A lysine on one of the target's helices sat at a crowded part of the modelled interface, with aromatic and acidic side chains of the binder gathered around it. The target was a DUF4258 domain-containing protein from Betaproteobacteria, possibly just one domain of it, and the binder was a nanobody. All structures and changes in binding described here came from computation, and none was measured.

Target sequence: MGMPNQPLPFKLNDVNLLRLIREAAADTARVFITKHAKQRMRERKITPTQVHDCLRRGNVSEPAHATAKGDWQCSITWRNAGDEITVVTVLMRDENGDWVVVVTVF

Starting nanobody: QVQLVESGGGLVQAGGSLRLSCVVSGSISSVNILGWYRQAPGKQRELVAAILSSGTTMYVDSVKGRFTISKDNAKKTVYLQMNSLKPEDTADYFCNLEELTLSGDEVWGQGTQVTVSS

Predicted complex (target, then binder):
Amino acid sequence: MGMPNQPLPFKLNDVNLLRLIREAAADTARVFITKHAKQRMRERKITPTQVHDCLRRGNVSEPAHATAKGDWQCSITWRNAGDEITVVTVLMRDENGDWVVVVTVF
Amino acid sequence: QVQLVESGGGLVQAGGSLRLSCVVSGSISSVNILGWYRQAPGKQRELVAAILSSGTTMYVDSVKGRFTISKDNAKKTVYLQMNSLKPEDTADYFCNLEELTLSGDEVWGQGTQVTVSS
Repeated sequence: MGMPNQPLPFKLNDVNLLRLIREAAADTARVFITKHAKQRMRERKITPTQVHDCLRRGNVSEPAHATAKGDWQCSITWRNAGDEITVVTVLMRDENGDWVVVVTVF
Repeated sequence: QVQLVESGGGLVQAGGSLRLSCVVSGSISSVNILGWYRQAPGKQRELVAAILSSGTTMYVDSVKGRFTISKDNAKKTVYLQMNSLKPEDTADYFCNLEELTLSGDEVWGQGTQVTVSS
């Protein structure tokens, strides 16, 4: 079971990072889709619903790694009904909790 | 009201360097993204580089290894160091702020022109 209010671990594996992302993404107010990602969504005809489904149901396709500033990044891929999307995410933690930043999609 | 003011654009020969600055005025949320976008004539405005409030940086492939985004929190300034400039880097460069709030506020600067001559 996770321990609430802990800072992000120095090292997260894919399973634990994905769990934290899914927990944060359960509340859409905690998911921020950047302007760049929105532009890529329009180009690729990807909907916000598909992005949120990817965060909730997808699997890690590019391994978790820590950024130099202690955030965690991974790619999550989800296939549904012949469609496949990949969402590049950064998990950020601050005093208000966890945030999922969708940096780009493809 | 938040305002972004860019500076540092100009004319430079291919292979040269420029440093763009963007001064942020006003109060902003602690969770935000500052970025540099560019727009060449007849093209859509596109991301060049971004820096999250945490300090995490992101770059498009065409500028990796040549451009560096950084910020000075005390001066409320974000920088774009552009090295090894190429004619295809010619564009208007815009500073952008995205605040990660429920309202999703976004602010643009007025832009600064970069022209890279061959």

Numbering runs sequentially along each chain, without an antibody scheme, and mutations always refer to the binder. The lysine was the target's K35, contacted by the binder's Y37, E98, E106 and W108. Nearby, the binder's CDR1 and CDR3 loops shared the target's F32, while CDR2 lay across target strands carrying T67, D71, V90, M92 and V103.

The first step was T56V/E106R. In CDR2, T56 had hydrogen-bonded to the target's T67 and D71, and in CDR3, E106 had formed a salt bridge with the target's K35. Under these mutations, the interface was predicted to weaken. No reliable pose emerged. Valine lacks a hydroxyl and arginine would set a positive charge beside a lysine, so either could have been responsible.

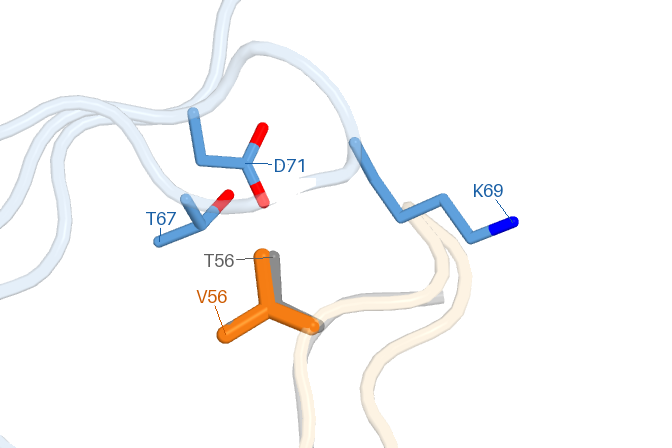
T56V is laid onto the earlier pose near the target's T67, K69 and D71, with the old side chain gray, the new one orange and target residues blue. Here and below, any dashes link polar atoms that lie close in one sampled model; the text counts only contacts that most of the models share.

The next step, L52T, changed a CDR2 leucine that had rested against the target's V90 and M92. With the starting design as the baseline, it lowered predicted affinity, and the binder could not be placed with confidence. Threonine is shorter and more polar, and probably covered this hydrophobic patch poorly.

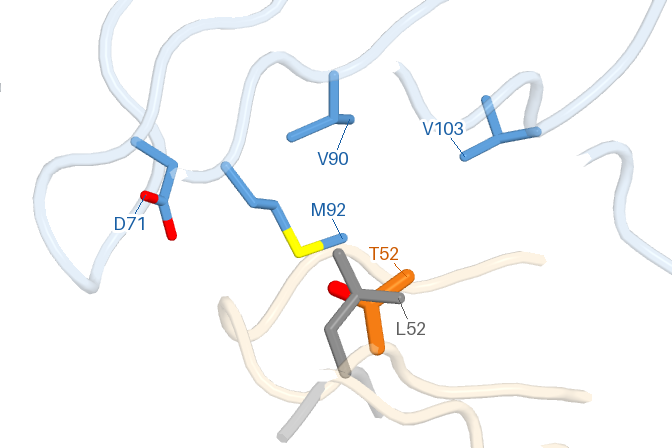
L52T is shown with the target's D71, V90, M92 and V103.

L52S/S54T/L100T/E106L changed that leucine along with S54, which had hydrogen-bonded to the target's D71, L100, which had leaned on the target's F32, and the salt-bridging E106. Binding was expected to decrease, and the pose was uncertain. Hydrophobic bulk and a charge pair were removed together, so no single mutation could be blamed.

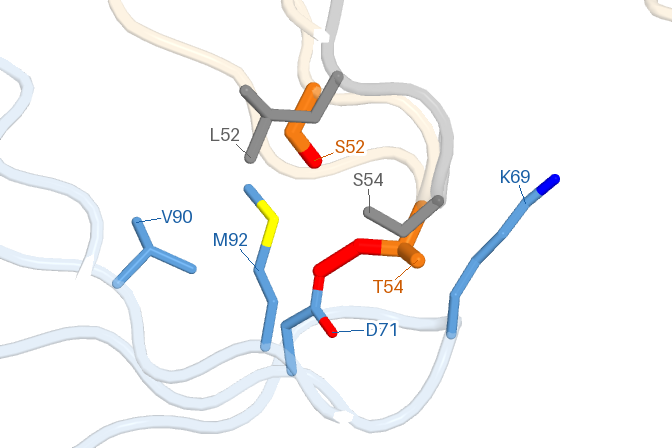
S54T and L52S are shown with the target's K69, D71, V90 and M92.

In V31I/S53A/E99Y, the CDR1 residue V31 had lain against the target's D94, while S53 and E99 had only grazed the target's M92 and F32, respectively. The combination was predicted to be unfavorable for binding. It gave no dependable pose, and the modest original contacts did not explain why.

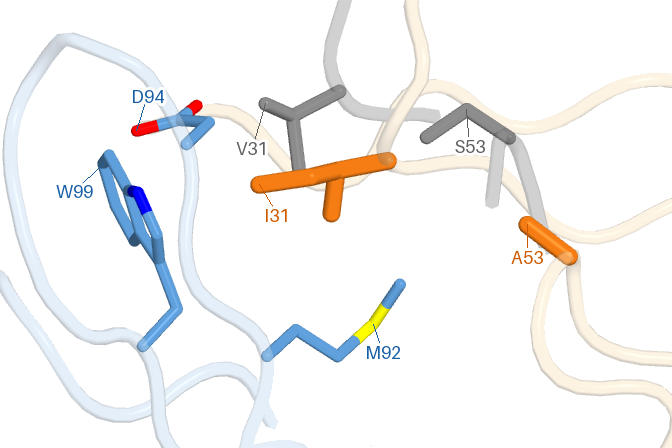
V31I and S53A are shown with the target's M92, D94 and W99.

L52S then came alone, replacing the leucine over the target's V90 and M92. Its computed effect on binding was unfavorable, again without a settled pose. Both small polar replacements had now fared worse in isolation, which suggested that this patch needed a substantial nonpolar partner.

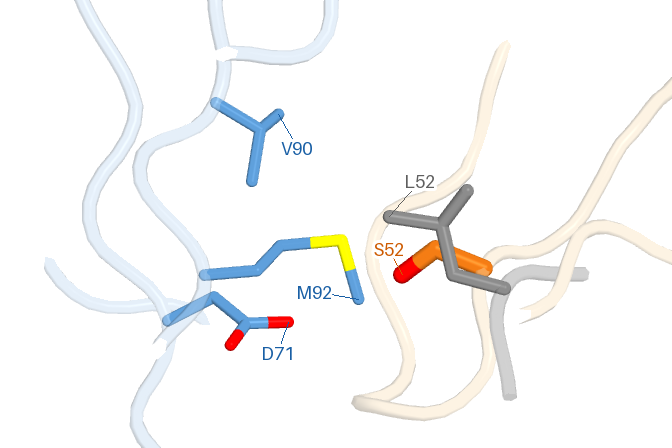
L52S is shown with the target's D71, V90 and M92.

T56S/E98R/L100K/L102Y combined a change at the hydrogen-bonding T56 with changes in CDR3. There, E98 had contacted the target's F32, T34 and K35 and hydrogen-bonded to the K35 backbone, L100 had met the target's F32, and L102 had met the target's A29. The modelled interface became weaker, with no trustworthy pose. New positive charges near the target's K35 were a plausible cause, though they were not tested separately.

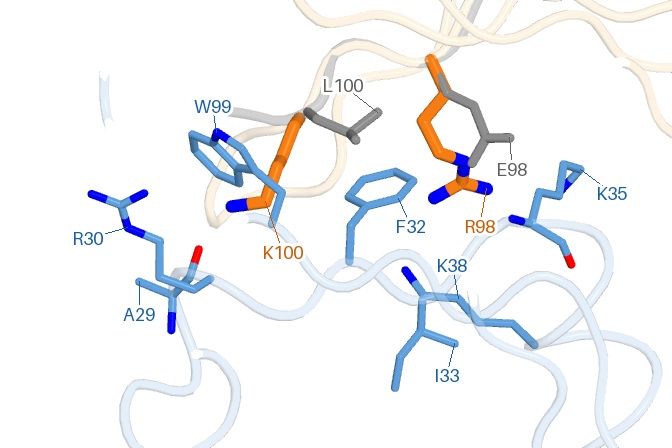
L100K and E98R are laid onto the earlier pose among the target's A29, R30, F32, I33, K35, K38 and W99.

G55P/T56K/L102V altered G55, which had brushed the target's K69, together with T56 at the target's T67 and D71 and L102 at the target's A29. This set reduced predicted affinity and left the binder's position unresolved. Proline may have strained the CDR2 turn, or lysine may have been too long to replace threonine's close hydrogen bonds.

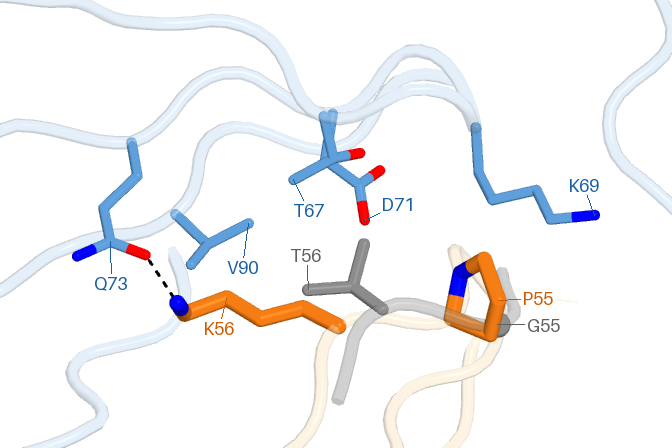
T56K and G55P are shown with the target's T67, K69, D71, Q73 and V90.

The following step isolated T56S. Besides its hydrogen bonds, the threonine had pressed against the target's T67. Binding was expected to fall relative to the starting design, and no convincing pose was found. Serine keeps the hydroxyl, so threonine's methyl group probably mattered, either for packing or for holding the hydroxyl in position.

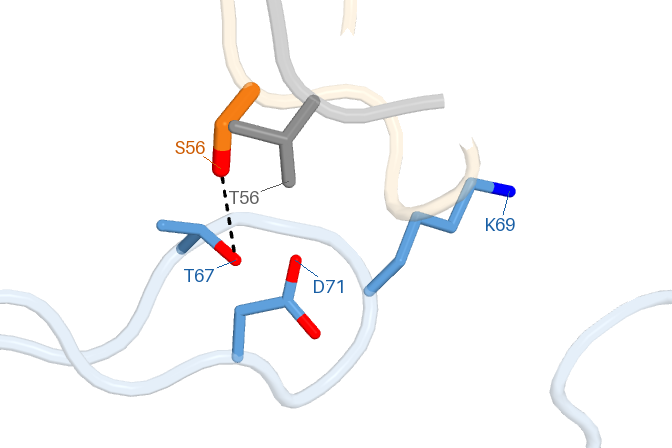
T56S is shown with the target's T67, K69 and D71.

L52Y/S53I/G55D/M58V reworked much of CDR2. L52 had covered the target's V90 and M92, and M58 the target's V103, while S53 and G55 had made only glancing contacts. The set was computed to be unfavorable, and its pose was unreliable. Tyrosine may have crowded the patch or valine fallen short of it, but the effects could not be separated. The starting design remained the best design so far.

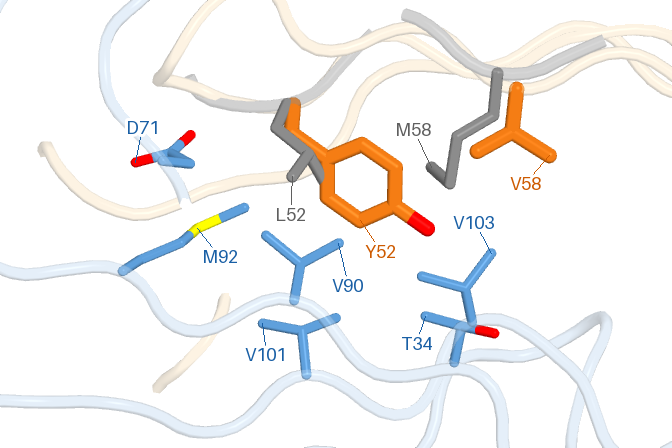
L52Y and M58V are shown with the target's T34, D71, V90, M92, V101 and V103.

S54H/G104R replaced the serine bonded to the target's D71 and a CDR3 glycine with no steady target contact. The predicted effect was favorable, and this became the best design so far. H54 lay against the target's T67, K69, D71, V90 and M92, while R104 hydrogen-bonded to the backbone of the target's A29 and V31 and rested on its F32.

The pose also shifted. The binder's L52 reached the target's V101 and M58 reached the target's T34, but T56 lost its hold on the target's T67, and E98 lost its backbone hydrogen bond. The added contacts of the larger side chains apparently outweighed these losses, although neither mutation could claim the gain alone.

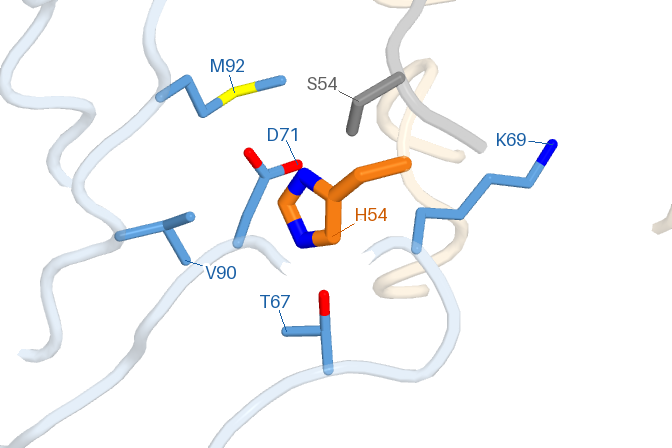
S54H is shown with the target's T67, K69, D71, V90 and M92.

On this new background came I33L/L102I. The binder's I33, in CDR1, had sat against the target's F32 and T34, while L102 now only skimmed the target's R30 and W99. Under this pair, the interface was predicted to become much weaker, and no credible pose remained. Both mutations merely move a side-chain branch, so shape probably mattered, perhaps most at the more closely packed position 33.

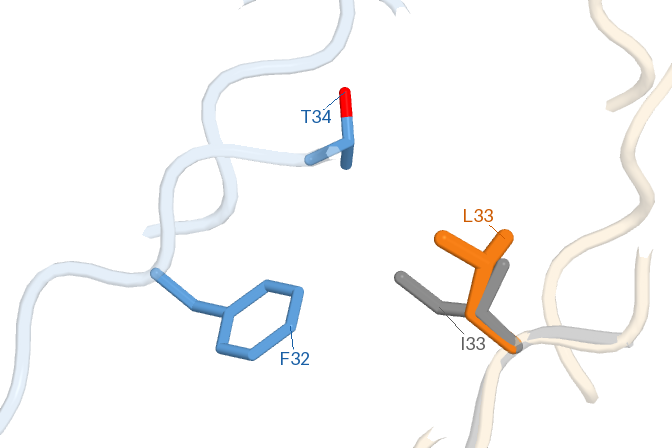
I33L is laid onto the earlier pose beside the target's F32 and T34.

In L52I/T56S/M58W, L52 had been touching the target's V101, T56 had been only loosely engaged, and M58 had contacted the target's T34, H36 and V103. Against the best design so far, predicted affinity dropped sharply, and the complex could not be modelled with confidence. Tryptophan may have been too bulky, though the other mutations also disturbed positions that had proved sensitive.

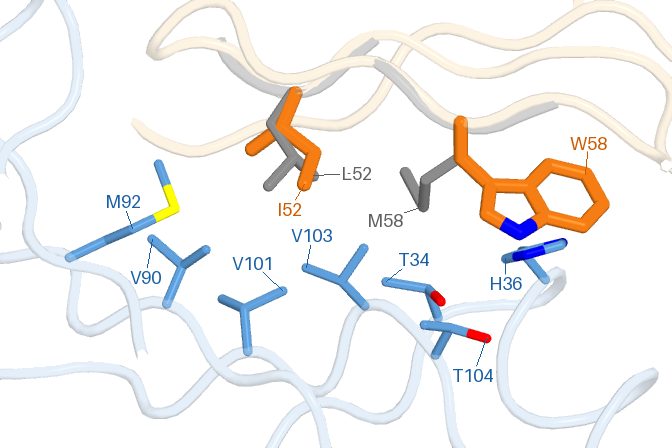
M58W and L52I are laid onto the earlier pose with the target's T34, H36, V90, M92, V101, V103 and T104.

I33V/T56P/Y59W/L102F changed the binder's I33, on the target's F32 and T34, along with the lightly engaged T56, Y59 and L102. Binding was expected to decrease, though this time a pose was retained. V33 kept the target's F32 but lost its T34, and H54 came away from the target's D71. P56 met the target's V90, F102 met the target's A29 and R30, and W59 grazed the target's H36, as tyrosine had. The new packing seemingly did not repay what was lost.

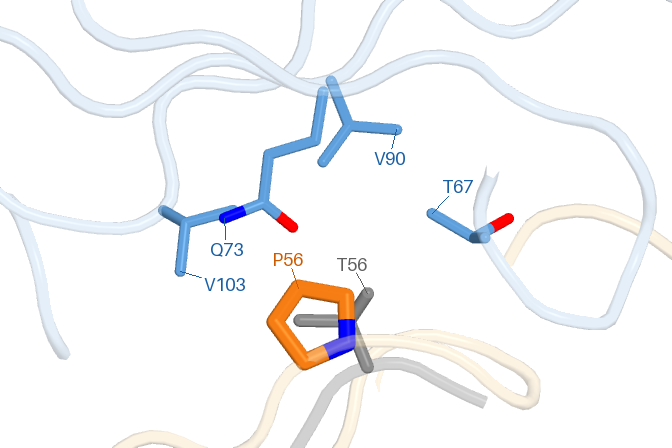
T56P is shown with the target's T67, Q73, V90 and V103.

H54S/M58H/E99M removed the histidine spread across the target's strands, the methionine on the target's T34, H36 and V103, and a glutamate with no steady target contact. It was predicted to favor binding and was carried forward. S54 again hydrogen-bonded to the target's D71, and T56 once more bonded to the target's T67 and D71. H58 kept the target's V103, M99 brushed the target's F32, and L52 left the target's V101. The restored polar network may have been worth more than the broad packing of H54, but the accompanying mutations could also have contributed.

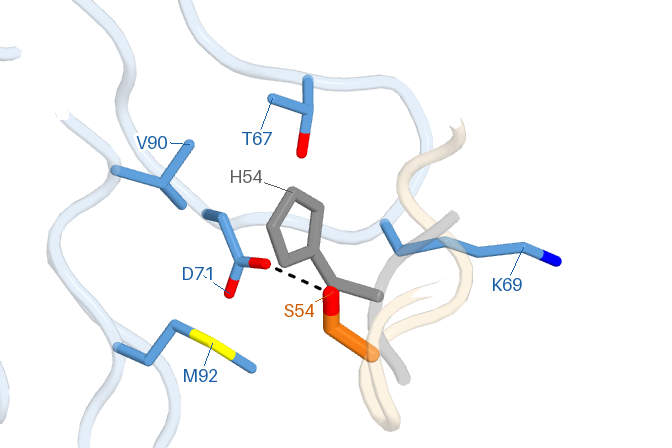
H54S is shown with the target's T67, K69, D71, V90 and M92.

V31S changed a CDR1 valine that by now lay against the target's M92, D94 and W99. Its computed effect was favorable, making it the best design so far. S31 hydrogen-bonded to the target's D94, and the binder's neighboring S30 gained a hydrogen bond to the target's E95. This gain belonged to a single mutation. A small hydroxyl probably suited the acidic edge of the site better than a hydrocarbon, a reading consistent with the earlier variant containing V31I.

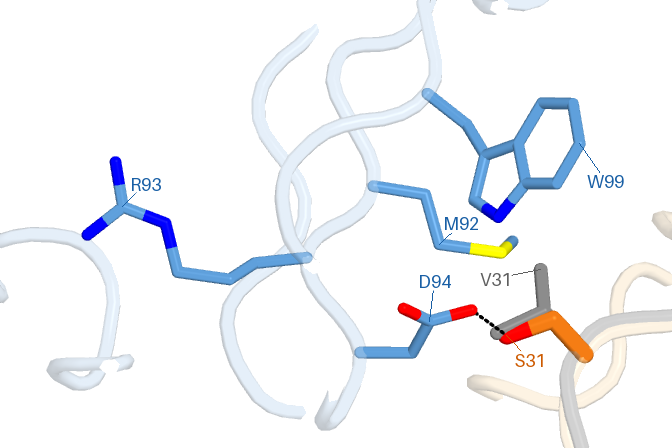
V31S is shown with the target's M92, R93, D94 and W99.

L34T/M99K/L102V/R104G involved L34, which had no steady target contact, M99 and L102, which had only light ones, and R104, which had bonded to the backbone of the target's A29 and V31 and rested on its F32. The interface was predicted to become stronger, and the set was kept. The binder's T34 stayed clear of the target, K99 and G104 grazed the target's F32, and V102 grazed its A29. Elsewhere, the binder's I33 gained contact with the target's T34, and S54 with the target's M92. The mutated residues' contacts did not explain the gain, which may have come from the loops settling more closely.

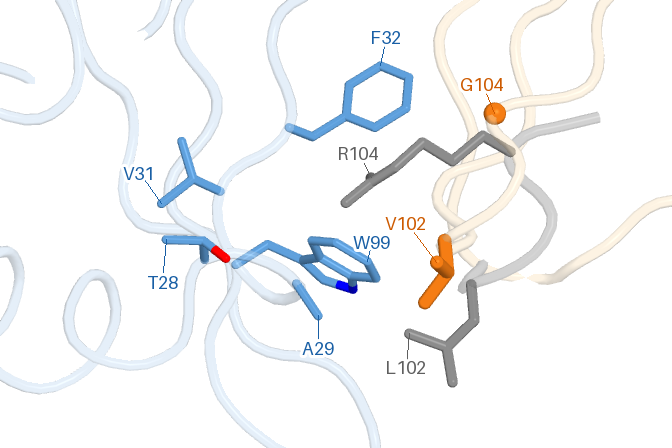
R104G and L102V are shown with the target's T28, A29, V31, F32 and W99.

That design was the best overall, with a confidently modelled interface and predicted binding far better than at the start. It carried V31S/L34T/M58H/E99K/L102V, positions 54 and 104 having returned to their original residues.

Final nanobody: QVQLVESGGGLVQAGGSLRLSCVVSGSISSSNITGWYRQAPGKQRELVAAILSSGTTHYVDSVKGRFTISKDNAKKTVYLQMNSLKPEDTADYFCNLEKLTVSGDEVWGQGTQVTVSS

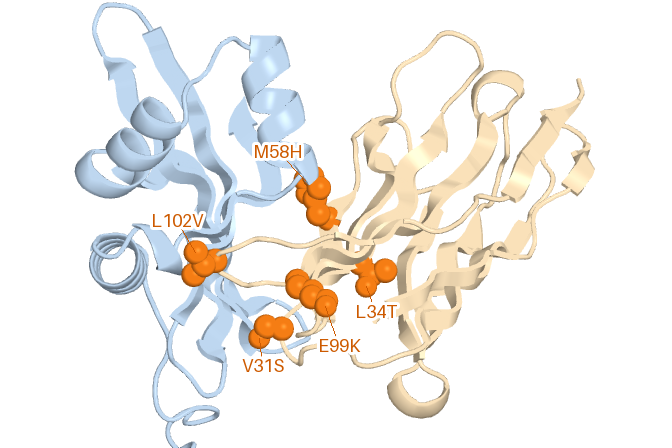
The whole final complex is shown with the target pale blue, the binder pale orange and the side chains that differ from the start as orange spheres.

The predictions favored a binder that met this target's acidic residues with small hydroxyl side chains: S30 and S31 for the target's E95 and D94, and S54 and T56 for its D71, with threonine also fitting against the target's T67. They favored well-fitted aliphatic residues on the nonpolar patches: L52 on the target's V90 and M92, I33 on its F32 and T34, and L100 on its F32 and W99. The binder's H58 covered the target's V103 and T104, while the framework's L47 and R45 met the target's H36 and Q39. Around the target's K35, the best design kept the acidic E98 and E106 and the aromatic Y37 and W108.

The clearest things to avoid were a small polar residue at binder position 52 and serine at 56. With less certainty, since these mutations came in groups, the predictions also disfavored reshaping the binder's I33, placing tryptophan at 58, and putting positive charges at 98 or 106, beside the target's lysine.